# Nanobody variants against an *Escherichia coli* helix-turn-helix transcriptional regulator

Target regulator: MKGQTIKDVVMTINDVCELFNYTRRGVYKVMERHPDFPEPLARGHGVMLVWLKADVLAWYEIHKEELAKTRGGRGIKKCIHQK

Starting nanobody: EVQLLESGGGEVQPGGSLRLSCAASGFTVSEAAGSWYRQAPGKQREWVSTIFINGFIVYAESVKGRFTISRDNAKNTLYLQMSSLRAEDTAVYYCAANPARSRGYGFLDYGDFDYWGQGTLVTVKP

The predicted pose of the binder on its target:
């Protein structure tokens, strides 16, 4: 079984939260702090943010140690409020 | 109501080209995420390509560089131009759409498009 799905190619904000182990607010703060964070593929009124998965993973590999240090350590909140 | 009707399937030699069409009614194609999927006999349906409402396009790696998704707003039609066809491209091809009437997340409900066509068969001869 070898088919790709769209989830293999893109990440939503919820997927980024899972990857970073951050809340949605935390991810938005990362985007504010890092002008080099990948541009989303889809944005607009009422549209969930979406990125190319490869771009986010590449950025994450460069920054993952920094993200781990700033995580705070008590929160296990997930991006659960957006459907 | 909302309908999607695929056409353009047929038999083709390896290396050949074919253009699939997906005529939409009941919604405006430029206001929906549109996708192509395919299903070979005995296999699970697999994603091929998506065009987002803002026009951004993504492809499955297996078709990248060979297939082109597009839309024609005047004809309210989604297209899949296929080239350099191979035996493994043989499948029933389906179009799917998620109109923008969804609140917030409608066009990226993973694996769950609201509307599907009946499919068109593409056969690439050995």
């Amino acid at each position: 079984m070898k088919g790709q799905t769209i989830k293999d190619v893109v990440m939503t904000i919820n997927d980024v939260c899972e990857l970073f182990n951050y809340t949605r607010r935390g991810v938005y703060k990362v985007m504010e702090r890092h002008p080099d964070f990948p541009e989303p593929l889809a944005r607009g009124h009422g549209v969930m943010l979406v990125w190319l998965k490869a771009d986010v993973l590449a950025w994450y590999e460069i920054h993952k140690e920094e993200l781990a240090k700033t995580r705070g350590g008590r929160g296990i909140k997930k991006c659960i409020h957006q459907k | 109501e909302v309908q999607l009707l695929e056409s353009g399937g047929g038999e083709v030699q390896p290396g050949g080209s074919l253009r699939l069409s997906c005529a939409a009614s009941g919604f405006t194609v430029s206001e929906a995420a549109g996708s192509w999927y395919r299903q070979a006999p005995g296999k699970q349906r697999e994603w091929v390509s998506t065009i987002f409402i803002n026009g951004f396009i993504v492809y499955a790696e297996s078709v990248k560089g060979r297939f082109t998704i597009s839309r024609d707003n005047a004809k309210n039609t989604l297209y899949l131009q296929m080239s350099s066809l191979r035996a493994e491209d043989t499948a029933v091809y389906y179009c799917a759409a998620n109109p923008a009437r969804s609140r917030g997340y409608g066009f990226l409900d993973y694996g769950d498009f609201d509307y599907w066509g009946q499919g068109t068969l593409v056969t690439v001869k050995p």

All structures were computer models, and effects on binding were predicted from them rather than measured.

## CDR2 and the aromatic residues of CDR3

The binder's V58Y/G104V variant was predicted to lose affinity. V58 in CDR2 had rested against target V9, and G104 in CDR3 had grazed target V47. Both mutations added bulk, but the variant could not be placed reliably on the target, so crowding remained only a possible explanation.

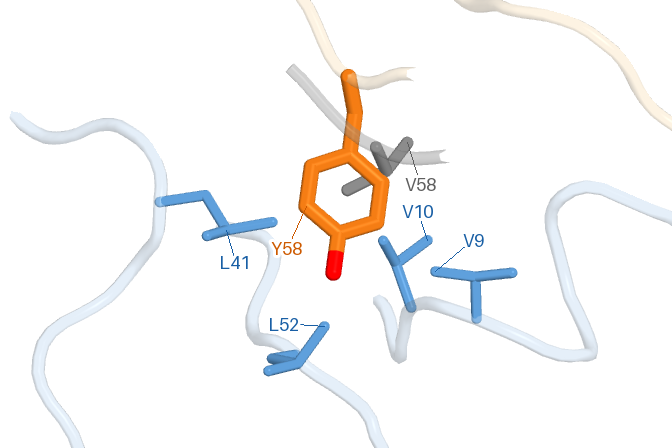
V58Y beside target V9, V10, L41 and L52, with the old side chain gray, the new one orange and target residues blue. Dashes in these pictures mark polar contacts in a single prediction; some don't hold up in repeat predictions, and the text doesn't count them.

In silico, Y110F was on par with the parent sequence, which was retained. Y110 had leaned on target K7 and T12, whereas phenylalanine only brushed K7. The hydroxyl apparently contributed little in this pose.

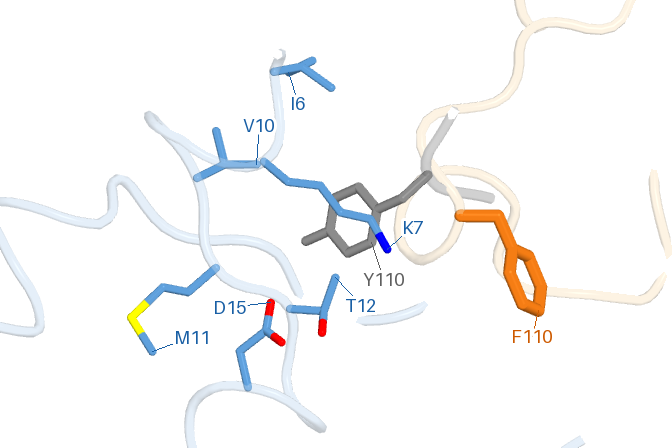
Y110F near target I6, K7, V10 and T12.

With Y59W/Y105I/F107I, predicted affinity held steady. In a shifted pose, position 105 exchanged target Q82 and K83 for marginal contact with target M48, W59 grazed target Q4, and position 107 still lacked a stable partner. Binder D109 gained target K7 while binder E46 lost target G3, changes that may have offset each other.

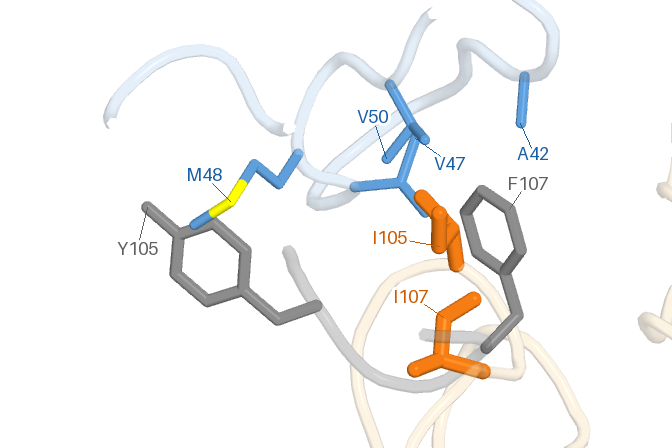
Y105I/F107I near target A42, V47, M48 and V50, with the old binder laid onto the new pose.

For F52I, computed binding stayed put. The ring had lightly touched target I6, V10 and A42, and the smaller isoleucine reached only A42. Binder E46 again lost target G3, suggesting that this framework contact was dispensable.

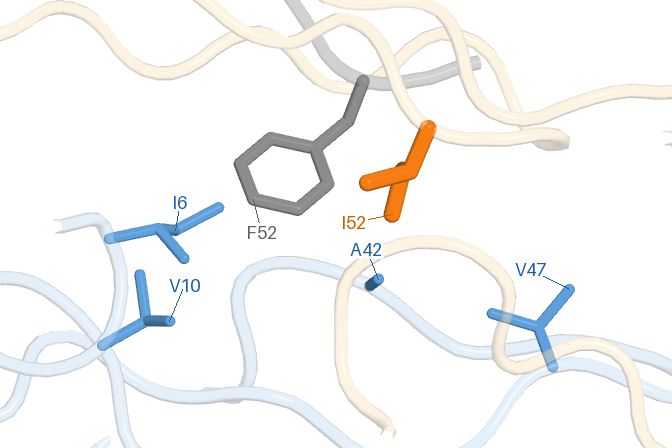
F52I among target I6, V10, A42 and V47.

N54V/F107M/Y110V was predicted to be affinity-neutral. Valine could not replace the hydrogen bond from N54 to the backbone of target L41, and M107 only skimmed target G46. V110 added target I6 and V10 to the existing K7 and T12 contacts, without net benefit to the variant.

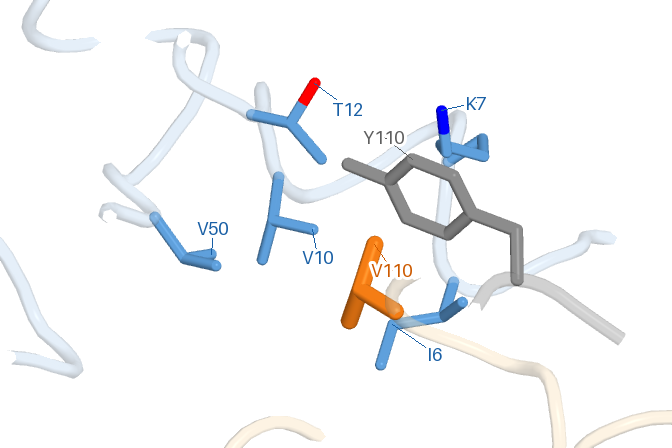
Y110V near target I6, K7, V10 and T12, with the old binder laid onto the new pose.

The F56I/Y105S variant was expected to keep the affinity of the parent sequence. Isoleucine preserved the hydrophobic contact with target L41, while serine gave up target Q82 and K83. Neither aromatic ring seemed essential here.

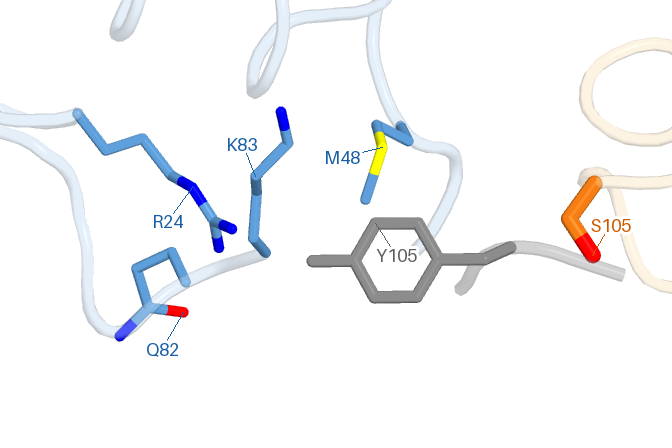
Y105S with target R24, M48, Q82 and K83.

In silico, the affinity of V58W/Y105H declined. No dependable pose showed what became of the contacts from V58 to target V9 or from Y105 to target Q82 and K83. Both variants with a large aromatic at position 58 had now fared worse, suggesting limited room, although neither isolated that mutation.

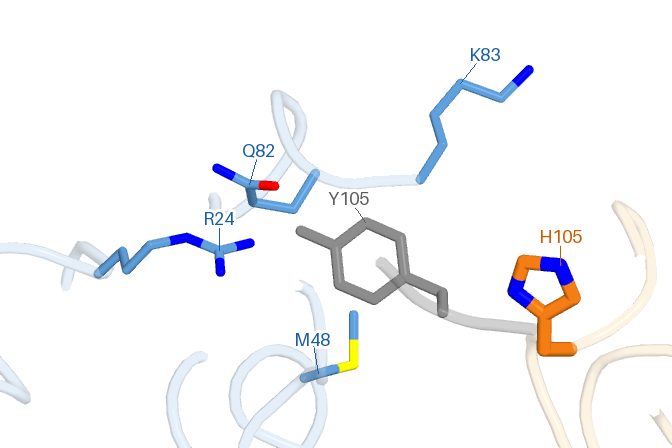
Y105H near target R24, M48, Q82 and K83, with the variant laid onto the earlier pose.

## CDR3 and the target surface around T12 and M48

With G104Y/L108S, predicted affinity rose, and this variant replaced the starting design as the parent sequence. Where glycine had grazed target V47, Y104 lay against target M48 and hydrogen-bonded to the backbone of target K83. S108 lightly touched target T12 and M48, whereas leucine had lacked a stable partner. The pose also shifted, bringing binder F107 onto target I6, V10 and T12. Covering this largely hydrophobic patch may have helped, but neither mutation could be credited alone.

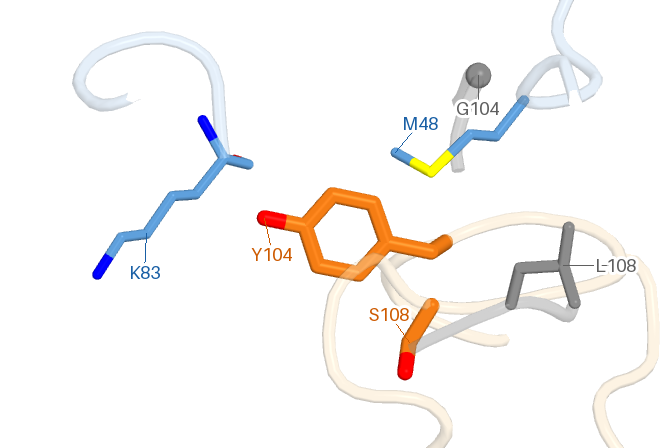
G104Y/L108S near target M48 and K83, with the old binder laid onto the new pose.

For Y105S/G111D, computed binding went down. Y105, which now sat against target G46 and V47, gave way to a serine making only faint contacts, and D111 lost glycine's light touch on target I6 and K7. The pose moved and binder D109 lost its hydrogen bonds to target T12 and N14, a plausible source of the decline.

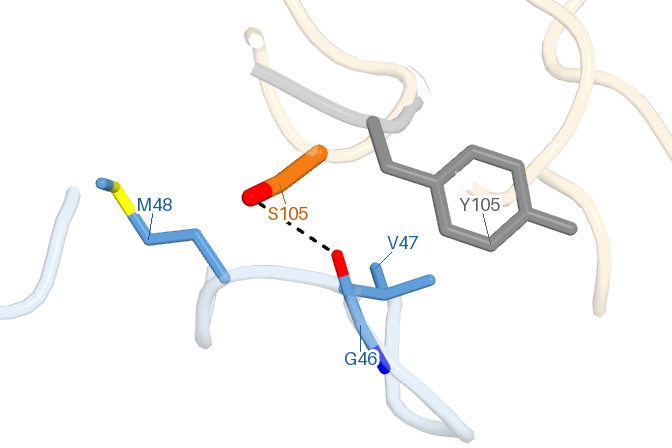
Y105S beside target G46, V47 and M48.

D109E was classed as affinity-reducing in the predictions. Glutamate kept the backbone hydrogen bond to target K7 and the bond to target N14, but lost that to target T12. Binder Y110 also left target K83. Both acids lay near the like-charged target D15, so the extra side-chain length was a likelier cause than charge.

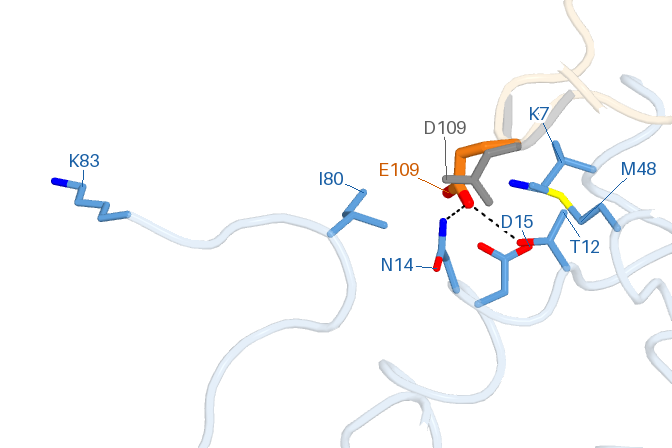
D109E near target K7, T12, N14 and D15.

The N54G/Y105H/Y110D variant was predicted to gain affinity and became the parent sequence. H105 retained contact with target G46 and V47, hydrogen-bonded to the G46 backbone, and formed a main-chain hydrogen bond with target M48. Binder F107 also reached M48, and binder D109 no longer lay close to target D15. These gains apparently outweighed losing the bond from N54 to target L41 and the contact from Y110 to target K83, with D110 only grazing target K7. The individual contributions were unresolved.

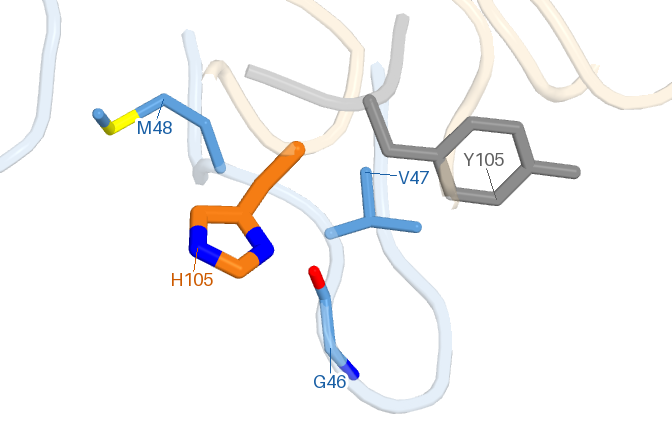
Y105H beside target G46, V47 and M48.

In silico, T50S/G111A fell far below the parent sequence. Removing the threonine methyl loosened contact with target I6, alanine lost glycine's slight contact with target I6 and K7, and binder F107 left target M48. Poorer coverage of I6, a loop shape requiring glycine, or both may have been responsible.

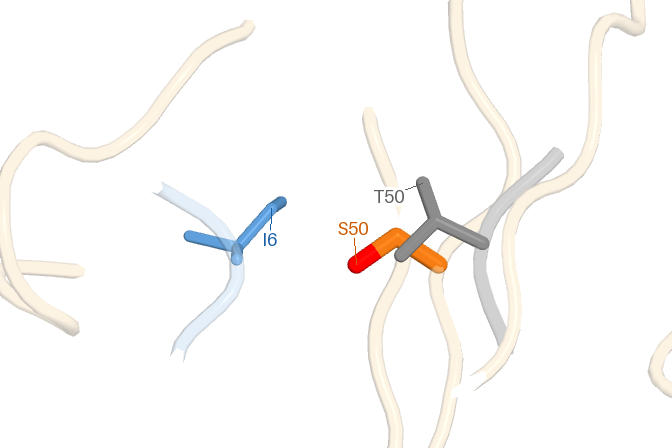
T50S beside target I6.

With H105S/D109N, predicted affinity held steady, and the parent sequence was kept. Serine lost the ring's packing but preserved the hydrogen bonds to the backbone of target G46 and M48. Asparagine maintained those to target K7, T12 and N14 and also reached target M48 and H81. Hydrogen-bond geometry thus seemed more important than the ring or the charge.

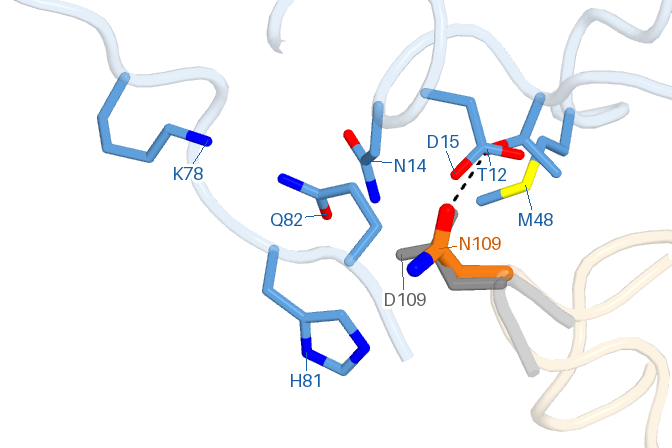
D109N near target T12, N14, M48 and H81.

For T50I/F107Y/D109I, computed binding dropped sharply. I50 made weaker contact with target I6, and Y107 left target I6 and V10 while bonding to the backbone of target M48. I109 reached those hydrophobic residues but could not hydrogen-bond to target T12 or N14. A new salt bridge between binder D110 and target K7 evidently did not compensate.

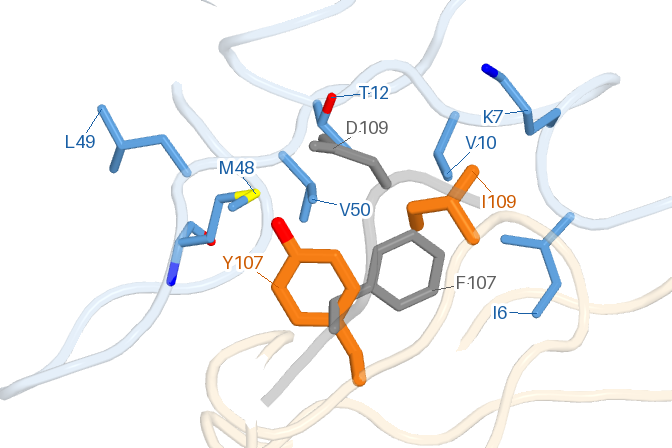
F107Y/D109I near target I6, K7, V10, T12 and M48.

G34M/H105Y/F113Y was predicted to be strongly affinity-reducing. Y105 touched target V47 but lacked the hydrogen bonds to target G46 and M48, and binder D109 lost its backbone bond to target K7. Positions 34 and 113 had no lasting target contact before or after, so any effect of their added bulk was probably indirect.

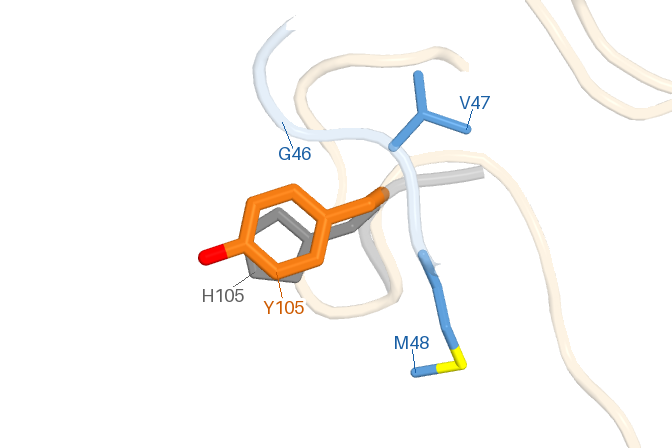
H105Y beside target G46, V47 and M48.

## CDR2 near target L41 and CDR3 near target K7

The F56Y variant was expected to match the parent sequence in affinity and was not carried forward. Tyrosine stayed against target L41 and additionally reached target L52, a contact that apparently added little.

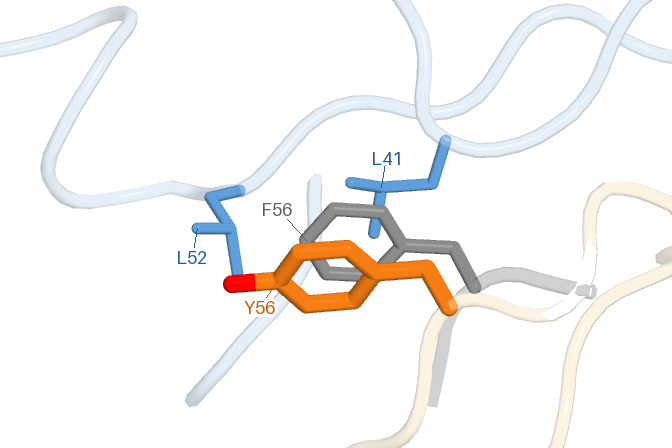
F56Y beside target L41 and L52.

In silico, affinity declined with G111S. Serine lost the light contact with target I6 and K7, and nearby binder D109 lost hydrogen bonds to target K7 and T12. Glycine tolerates backbone angles that other residues disfavor and may have let the loop position D109. A need for glycine would also fit the losses in variants containing G111D or G111A.

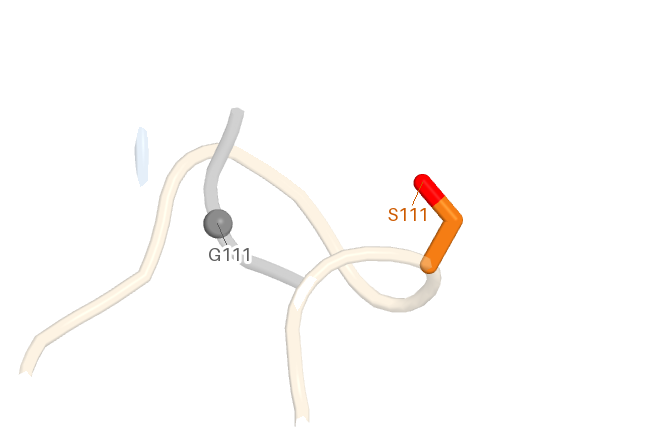
G111S, with the old binder laid onto the new pose and no target residue close enough to be drawn.

With F56L/D110I, predicted affinity fell steeply. Leucine kept contact with target L41, while I110 settled against target I6, K7, T12 and V50, where aspartate had only grazed K7. However, the pose shifted and binder H105 lost its hold on target G46 and V47. The added hydrophobic contact may have come at the expense of a better loop arrangement.

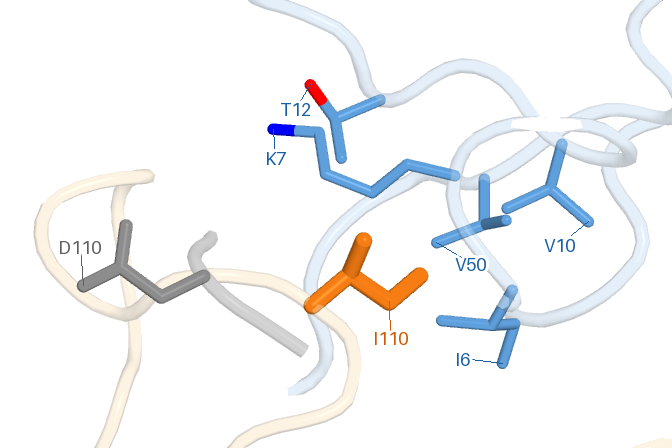
D110I near target I6, K7, T12 and V50, with the old binder laid onto the new pose.

For F56G, computed binding went up, and the mutation was kept. Side-chain packing against target L41 was replaced by a main-chain hydrogen bond with that residue. Binder I53 formed a similar bond with target R43, binder F52 gained target I6, and binder V58 gained target V10, although H105 and F107 in the binder lost some packing. Removing the side chain probably let CDR2 approach the target backbone more closely than phenylalanine, isoleucine, leucine or tyrosine allowed.

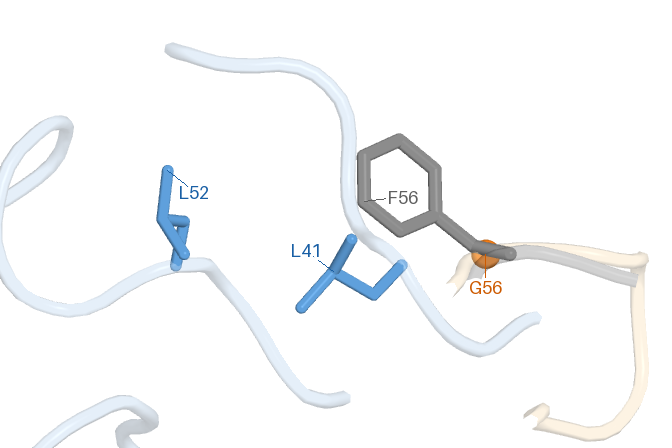
F56G beside target L41 and L52.

## The whole interface

The best design carried N54G/F56G/G104Y/Y105H/L108S/Y110D. Its predicted binding was far better than that of the starting nanobody, and its interface was modelled with confidence.

Final sequence: EVQLLESGGGEVQPGGSLRLSCAASGFTVSEAAGSWYRQAPGKQREWVSTIFIGGGIVYAESVKGRFTISRDNAKNTLYLQMSSLRAEDTAVYYCAANPARSRYHGFSDDGDFDYWGQGTLVTVKP

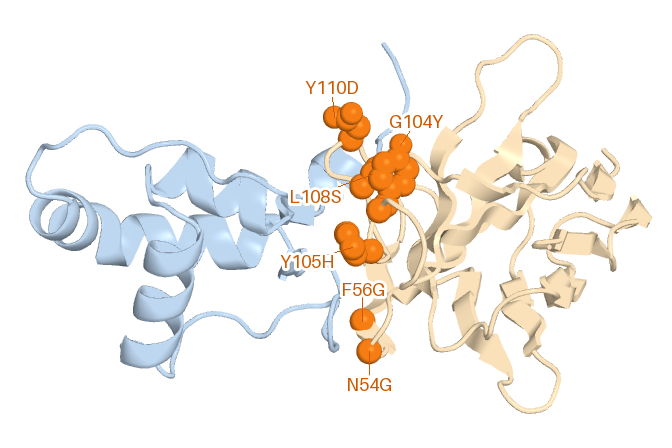
The final complex, with the target pale blue, the binder pale orange and side chains that differ from the start as orange spheres.

The predictions favored a binder that covered the target's hydrophobic I6, V9, V10 and V50. Binder W47, F52 and F107 supplied aromatic surfaces, alongside the compact T50 and V58. Tyrosine at 104 and serine at 108 were favored as a pair, in a pose that brought F107 onto this patch.

Around the patch, the models favored hydrogen bonds, many to the target backbone. Glycine at binder position 56 suited main-chain pairing of CDR2 with target L41 and R43. Histidine or serine at binder position 105 bonded to target G46 and M48. A short polar side chain at 109, aspartate or asparagine, fitted target T12 and N14, and glycine was preferred at 111.

The predictions disfavored lengthening binder D109 or replacing G111. Large aromatics at 58, replacements of T50, tyrosine at 107, a return to tyrosine at 105, and isoleucine at 109 or 110 also accompanied predicted losses, though only in combination with other mutations. Overall, the models favored added packing only when the CDR3 hydrogen bonds were preserved.